# Design review: a nanobody against a putative YoeB mRNA interferase

## The starting design and how it sits

The starting design is a 121-residue nanobody against the putative mRNA interferase YoeB from Ignavibacteria.

Target sequence: MWSNESLRQIKNIKKNQPDEQKYLQKIAALIEDIQKSPFKGLGKPEPLKHKYEGCWSRRINIQDRLIYKVEKKEIQIISILGHYN

Starting design: EVQLVESGGGLVQPGGSLRLSCAASGSISHINRMAWYRQAPGKGRELVAGINFLDLTKYADSVKGRFTISRDNAKNTLYLQMNSLRPEDTAVYYCAFSGNRIRFGGAPDYWGQGTLVTVSS

This is the structural model for those sequences.
């Protein structure tokens, strides 16, 4: 499930970024990989603390992270952190 | 609840073309992905083409360059343009939608009943 914030962020990326196709393709690949193996795989999965306690991250690039939460039967996309807030 | 209805299947000669349509009815707040799957007799169901809400597309290697997935801007209809059809494309074709849920394994939430495509002389 995409959060309202994550949907807003994705729409802004598509609207305003050069090379947005490559960036969005990376996000899609990370999500597909999370669906197969939520805690290991692409983008150096790491558990988060504090504000994002119970969430995980995958690296989109050097600066940006895809923040997600693993539920019983599904994945929640919480936010994209970094330059594309 | 969402219901998916495929149409456009039929009998066609090798080298011919067909356009499949999938109409969605019911109430969904958000669609993550729409896809076409196919199942030949005695074989498993395989992904043919997918398109997500960002218009990113994915194709099976066996159909690249021949099939084109598209959707209506109103987001209620999914299409598959099938060109240069081969006997190996003979299968039941299924429309499948993923709502806002992102399931493990990537399983779609909604399936149509299927439409038969037969490519034969």
């Amino acid at each position: 499930m995409w959060s309202n914030e994550s949907l807003r962020q994705i729409k802004n990326i598509k609207k305003n970024q050069p090379d947005e196709q490559k960036y969005l393709q990376k996000i899609a690949a990370l999500i597909e990989d999370i669906q197969k193996s939520p805690f290991k795989g692409l983008g150096k999965p790491e558990p988060l603390k504090h504000k994002y306690e119970g969430c995980w991250s995958r690296r989109i690039n050097i600066q940006d992270r895809l923040i997600y939460k693993v539920e019983k039967k599904e994945i929640q996309i919480i936010s994209i952190l970094g330059h594309y807030n | 609840e969402v219901q998916l209805v495929e149409s456009g299947g039929g009998l066609v000669q090798p080298g011919g073309s067909l356009r499949l349509s999938c109409a969605a009815s019911g109430s969904i707040s958000h669609i993550n992905r729409m896809a076409w799957y196919r199942q030949a007799p005695g074989k498993g169901r395989e992904l043919v083409a997918g398109i997500n809400f960002l218009d990113l597309t994915k194709y099976a290697d066996s159909v690249k360059g021949r099939f084109t997935i598209s959707r209506d801007n109103a987001k209620n209809t999914l299409y598959l343009q099938m060109n240069s059809l081969r006997p190996e494309d003979t299968a039941v074709y299924y429309c499948a939608f993923s709502g806002n849920r992102i399931r493990f394994g990537g399983a779609p939430d909604y399936w149509g009943q299927g439409t038969l495509v037969t490519v034969s002389s």

Structures and binding changes alike are computed rather than measured, with outcomes following how a prediction model scores each variant's interface. Numbering runs sequentially along each chain, not by an antibody scheme.

In the binder's CDR2, Phe53, Leu54 and Leu56 cover a largely hydrophobic target patch around Trp2, Leu7, Ile10 and Leu24, while binder Lys58 pairs with target Glu32. CDR3 sets Ile102 and Phe104 around target Ile75 and hydrogen-bonds to the target's backbone. In CDR1, Asn32 hydrogen-bonds to target Trp2.

Each round is made from, and compared with, the working design, meaning the best so far.

## CDR3 beside target Gln35

Round 1 combines R103N and G106A, and the variant ranks worse. Binder Asn103 keeps arginine's backbone hydrogen bond to target Gln35, and Ala106 only grazes that residue, as glycine does. Binder Gly105, however, loses its backbone bond to Gln35, which may outweigh a new salt bridge between binder Asp55 and target Lys15.

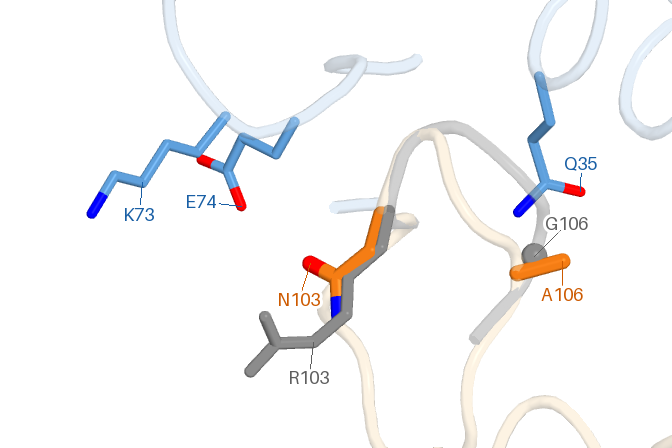
R103N and G106A near target Gln35, Lys73 and Glu74, with old side chains in gray, new ones in orange and target residues in blue. Here and below, any dashes link polar atoms that lie close in one sampled model; the text counts only contacts that most of the models share.

Round 2 tries R103W alone, for a large predicted loss. Binder Arg103 bonds to target Gln35 through its backbone, which tryptophan could also do, yet the variant cannot be placed reliably. Added bulk or lost charge may matter in this particular loop sequence, but the contacts do not explain the result.

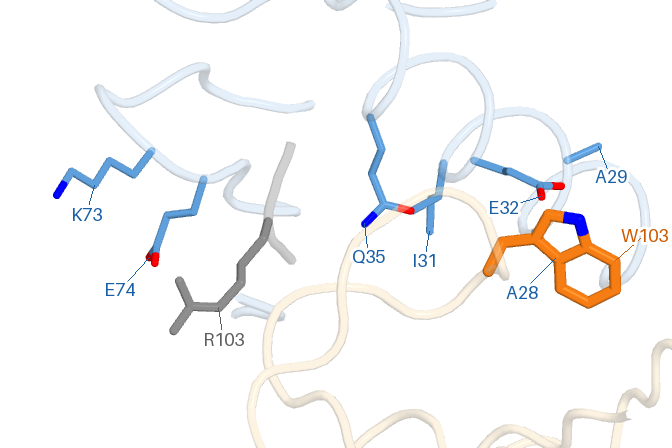
R103W laid onto the earlier design's pose, with target Glu32, Gln35, Lys73 and Glu74.

## The charged residues of CDR2

In round 3, K58H ranks about the same, so the starting design stays. The shorter, mostly neutral histidine gives up lysine's salt bridge to target Glu32 and finds no lasting partner. The bridge seems to contribute little, as is common for charge pairs that compete with water.

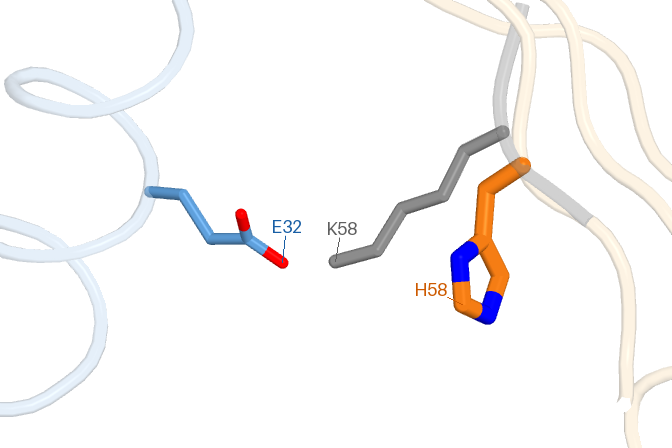
K58H beside target Glu32.

Round 4, D55N, leaves predicted binding essentially unchanged and is not kept. Binder Asp55 only brushes target Lys14, and its neutral counterpart makes no consistent contact. The negative charge here appears dispensable.

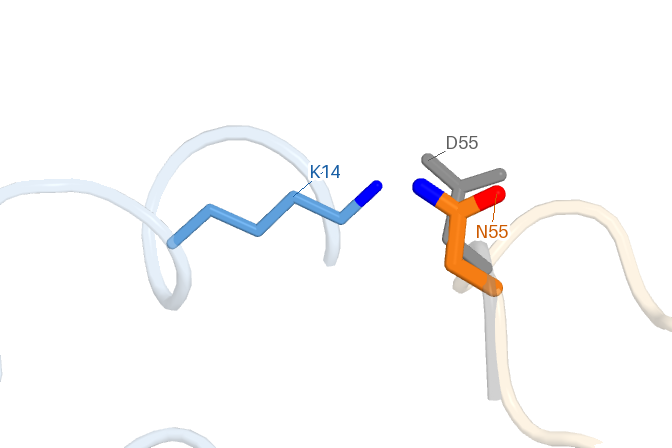
D55N beside target Lys14.

## The hydrophobic contacts of CDR2 and CDR3 and their neighbours

With F53E and F104G, the round 5 variant is expected to be a much weaker binder. In the working design, Phe53 lies against target Trp2, Leu7 and Ile10, and Phe104 against target Pro38, Val70 and Lys73 through Ile75. The variant has no dependable pose. A charge in one nonpolar site and a missing side chain in the other could each be responsible.

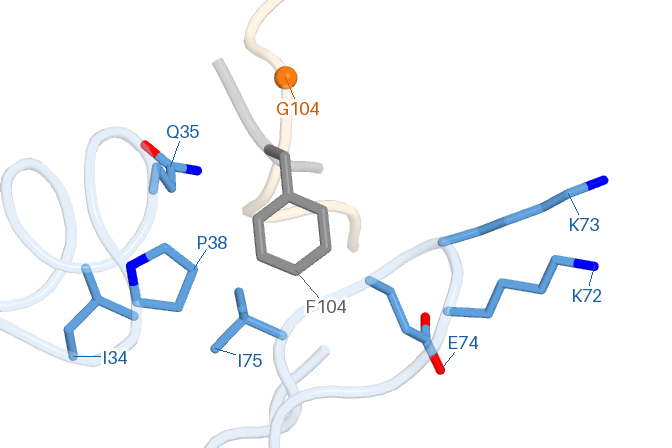
F104G with target Gln35, Pro38, Lys73 and Ile75.

Round 6 pairs F104Y with G106S and ranks far worse. Its placement is too uncertain to read contacts from. Tyrosine may push a hydroxyl into the nonpolar site by target Pro38 and Val70, or serine may restrict a turn beside target Gln35 that glycine allows.

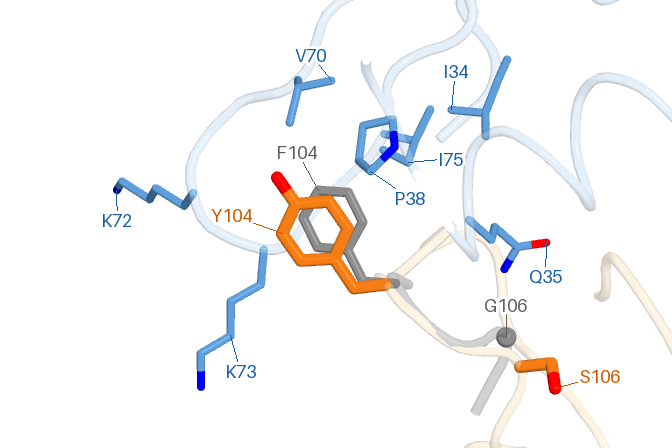
F104Y and G106S with target Gln35, Pro38, Val70 and Ile75.

Round 7 makes L54R and G106L, and the result is predicted to bind more weakly. Binder Arg54 keeps leucine's contacts with target Ile10 and Leu24, adding a hydrogen bond to the Ile10 backbone and a salt bridge to target Glu20. Binder Leu106 rests against target Glu32 and Gln35, and Gly105 gains a bond to the latter. However, binder Asn32 and Phe53 both let go of target Trp2, which may cost more than the additions return.

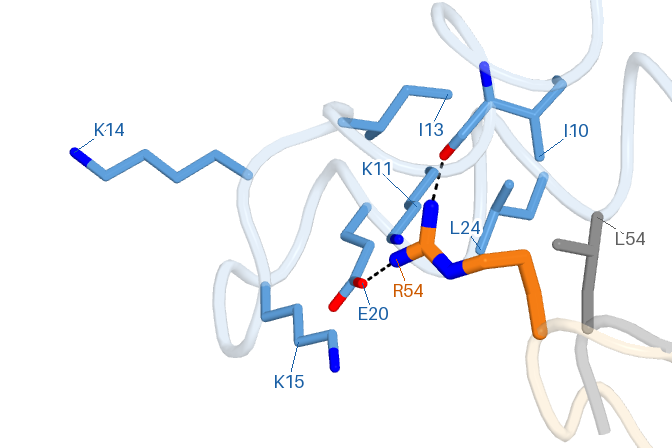
L54R with target Ile10, Lys14, Glu20 and Leu24.

F53H and R103N, in round 8, are far inferior by the score. No reliable complex emerges. Histidine keeps a ring at binder position 53 but is more polar, a plausible mismatch for target Trp2, Leu7 and Ile10. R103N also appears in round 1's loss, so it may share the blame.

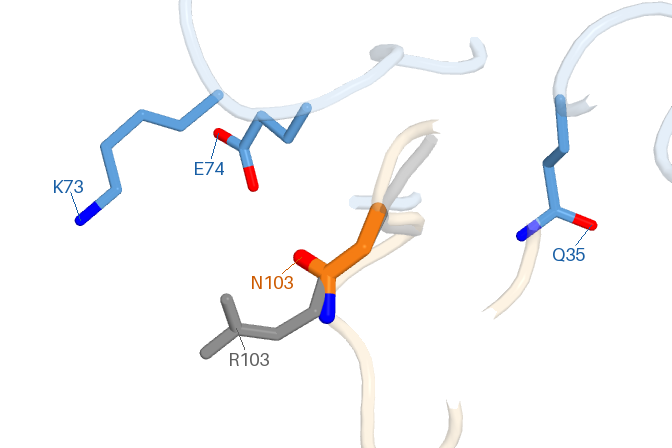
R103N with target Gln35, Lys73 and Glu74.

Round 9 introduces F53V and R103Y, a predicted loss. Binder Val53 still touches target Trp2 but no longer reaches Leu7 or Ile10. Tyr103 retains the backbone bond to target Gln35, while binder Gly105 loses its own. Either thinner hydrophobic coverage or the missing bond could account for the decline.

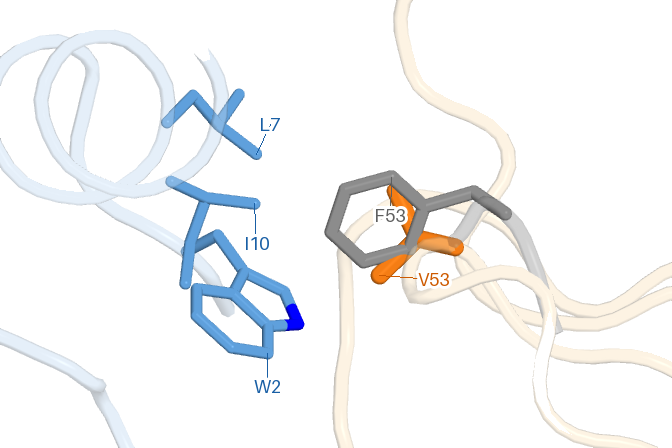
F53V with target Trp2, Leu7 and Ile10.

In round 10, D55Y with I102H is predicted to bind far more weakly. Binder Asp55 is peripheral, whereas Ile102 nestles among target Met1, Trp2, Gln35, Ile75 and Ile77. A polar ring in that largely nonpolar site is the likelier cause, although the variant yields no trustworthy pose and neither substitution is tested alone.

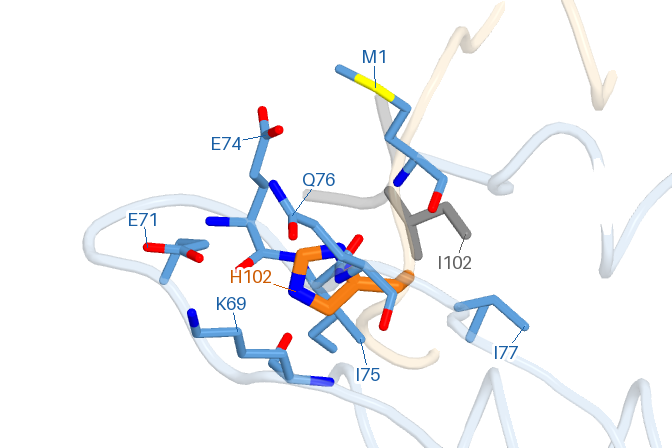
I102H laid onto the earlier design's pose, with target Met1, Glu74, Ile75 and Ile77.

Round 11 brings L56R and R103Y together, and they rank far worse. Binder Leu56 leans on target Leu24 and Gln25, where a charged side chain may fit poorly, but the variant has no settled position to confirm this. R103Y may also contribute, as it may in round 9.

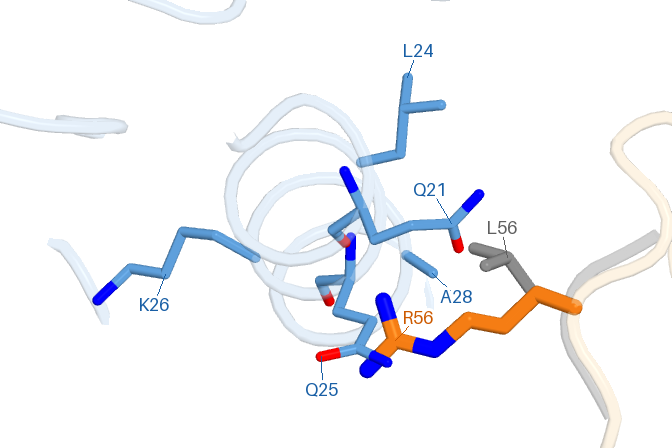
L56R laid onto the earlier design's pose, with target Gln21, Leu24, Gln25 and Ala28.

## CDR3 along target Lys73 to Ile75

Round 12 tests R101F by itself and gives a large predicted loss. Phenylalanine cannot replace arginine's salt bridge to target Glu74, and the binder no longer docks convincingly. This charge pair seems to matter more than the one made by binder Lys58, perhaps because it helps align CDR3 with the target strand.

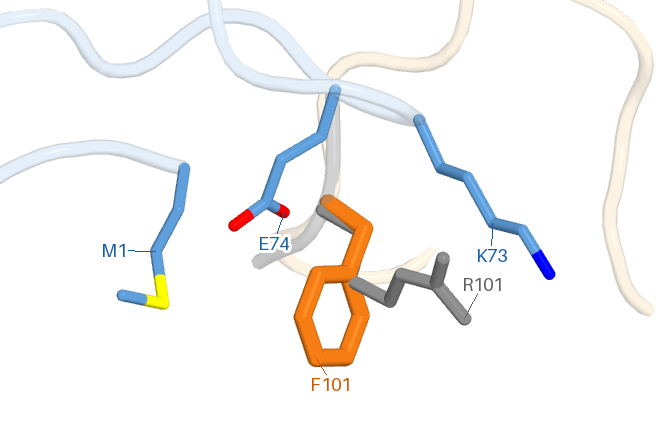
R101F with target Met1, Lys73 and Glu74.

Round 13 combines R103K and F104I; the variant ranks better and becomes the working design. Binder Lys103 keeps the positive charge and the backbone bond to target Gln35. Ile104 retains contact with target Pro38, Lys73 and Ile75, including the backbone bond to Lys73, but drops Val70 and Glu74. A compact aliphatic group may sit more easily here, though no new contact explains the gain and neither substitution can be credited alone.

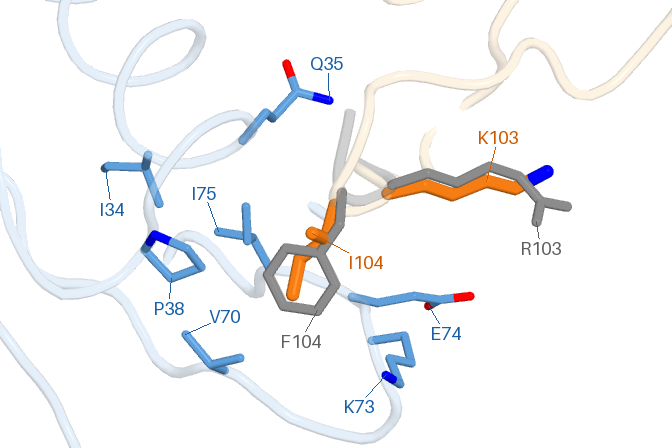
F104I and R103K with target Gln35, Pro38, Lys73 and Ile75.

I104L, in round 14, is level by the score, so isoleucine stays. Leucine holds the same contacts and also touches target Gln35. The site appears to accept either branching pattern in a nonpolar side chain of this size.

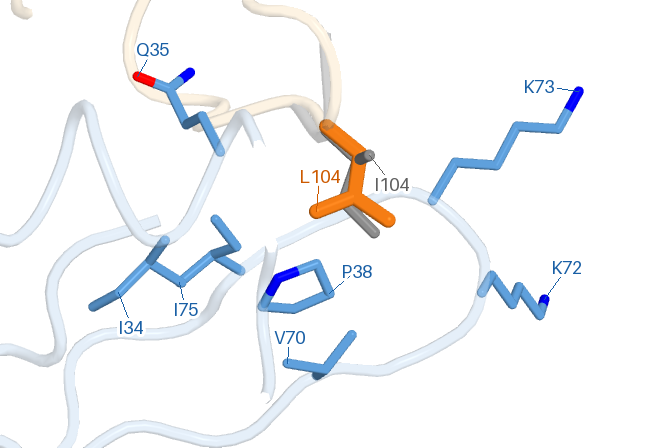
I104L with target Gln35, Pro38, Lys73 and Ile75.

## CDR2 against the target helices

Round 15 makes L54T, which is expected to be a stronger binder and is carried forward. In the working design, Leu54 now lies against target Ile10 and Lys15. Threonine instead meets target Leu24 and Gln25, and its backbone hydrogen-bonds to target Gln21.

Elsewhere, binder His30 reaches target Trp2, Phe53 reaches target Ala28, and Asn100 gains a backbone bond to Trp2. Binder Leu56 parts from target Gln25, and Lys58 from target Glu32. Such widespread changes suggest that the smaller residue lets the nanobody reseat itself.

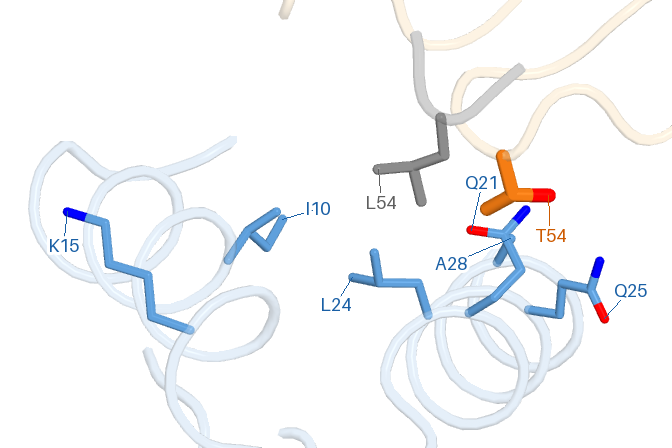
L54T with target Ile10, Lys15, Gln21, Leu24 and Gln25.

## The surface around target Trp2

In round 16, N100T with K103W is predicted to bind more tightly, and both join the working design. Binder Thr100 keeps the backbone bond to target Trp2, trading asparagine's other contacts there for one with target Leu7. Trp103 preserves the bond to target Gln35 and lies across target Lys73 and Glu74. In CDR1, Asn32 loses its bond to Trp2, while His30 leaves Trp2, gaining contacts with target Ile10 and Lys11 and a bond to the Leu7 backbone.

The tryptophan that fares so poorly in round 2 is thus at least tolerated here. Its changed surroundings, including binder Ile104, may be why, but its own contribution is not isolated.

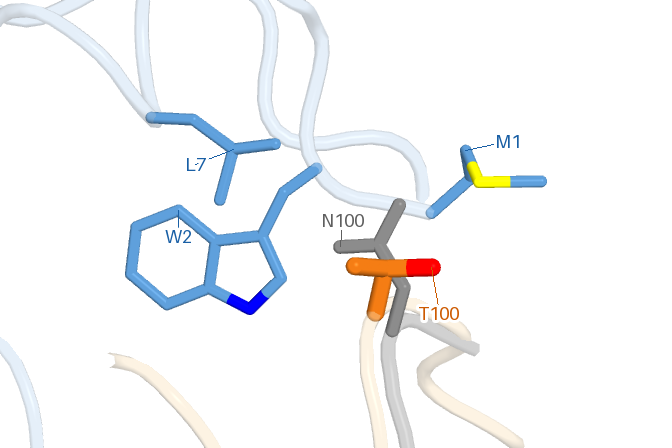
N100T with target Met1, Trp2 and Leu7.

Round 17 tries I102T, which ranks far worse. Binder Ile102 sits among target Trp2, Ile31, Gln35, Ile75 and Ile77, with a backbone bond to Ile75; with threonine, no credible pose remains. Threonine branches at the same point but is smaller and polar, suggesting, in line with round 10, that this site needs nonpolar bulk.

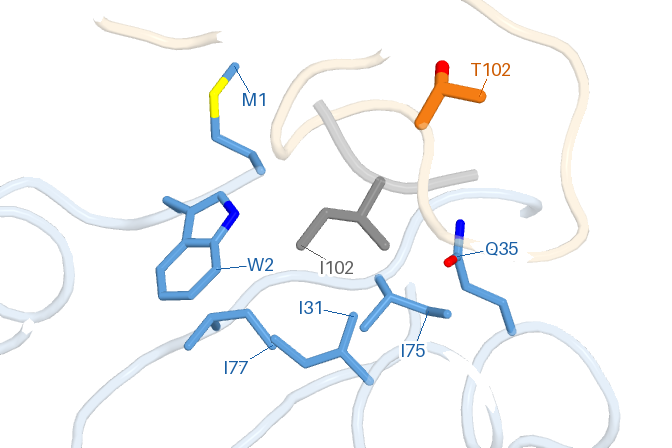
I102T laid onto the earlier design's pose, with target Trp2, Ile31, Ile75 and Ile77.

F53I, in round 18, is predicted to bind much more weakly. Binder Phe53 spans target Trp2, Ile10 and Ala28, whereas isoleucine holds no stable contact, and binder His30 also loses its grip on target Leu7 and Ile10. As valine hints in round 9, hydrophobicity alone seems insufficient without the ring's reach and flat face.

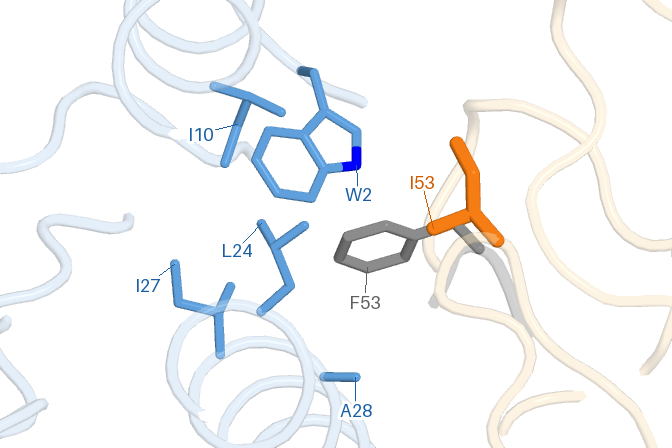
F53I with target Trp2, Ile10, Leu24 and Ala28.

## The whole interface

The best design is that of round 16, carrying L54T, N100T, R103W and F104I relative to the start. It ranks far better than the starting design, and its interface is predicted with confidence.

Final design: EVQLVESGGGLVQPGGSLRLSCAASGSISHINRMAWYRQAPGKGRELVAGINFTDLTKYADSVKGRFTISRDNAKNTLYLQMNSLRPEDTAVYYCAFSGTRIWIGGAPDYWGQGTLVTVSS

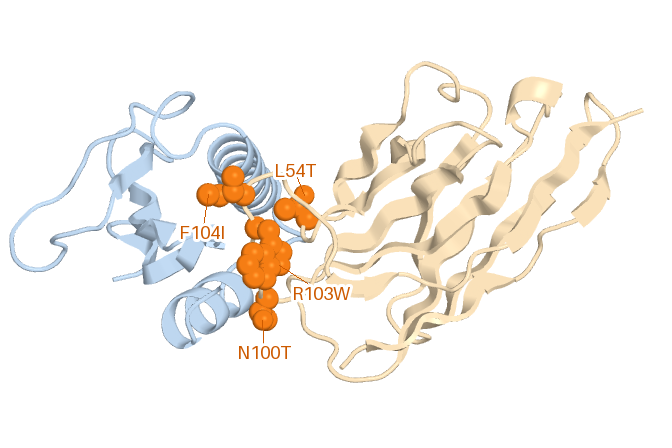
The final complex, with the target in pale blue, the binder in pale orange and side chains that differ from the start as orange spheres.

The predictions favor a binder with a nonpolar aromatic ring at position 53 and an isoleucine at 102, both against target Trp2, plus an arginine at 101 facing target Glu74. A single substitution at any of these three gives a large predicted loss in the cases tried. Position 104 suits a medium-sized aliphatic residue, isoleucine or leucine, beside target Pro38 and Ile75.

Around that core, the predictions prefer threonine to leucine at binder position 54, and favor Thr100 with Trp103 as a pair in the remodelled design. Backbone hydrogen bonds from CDR3 to target Trp2, Gln35, Lys73 and Ile75 look worth preserving. The charges on binder Asp55 and Lys58 appear to matter little, although the Lys58 salt bridge is back in the final model.

The changes to avoid, on these predictions, are smaller or polar residues at binder positions 53 and 102, and loss of the salt bridge at 101. Glycine or tyrosine at 104, arginine at 54 or 56, and replacements for Gly106 are also suspect, though each is seen only alongside another substitution. A bulky residue at 103 should be judged together with the rest of its loop.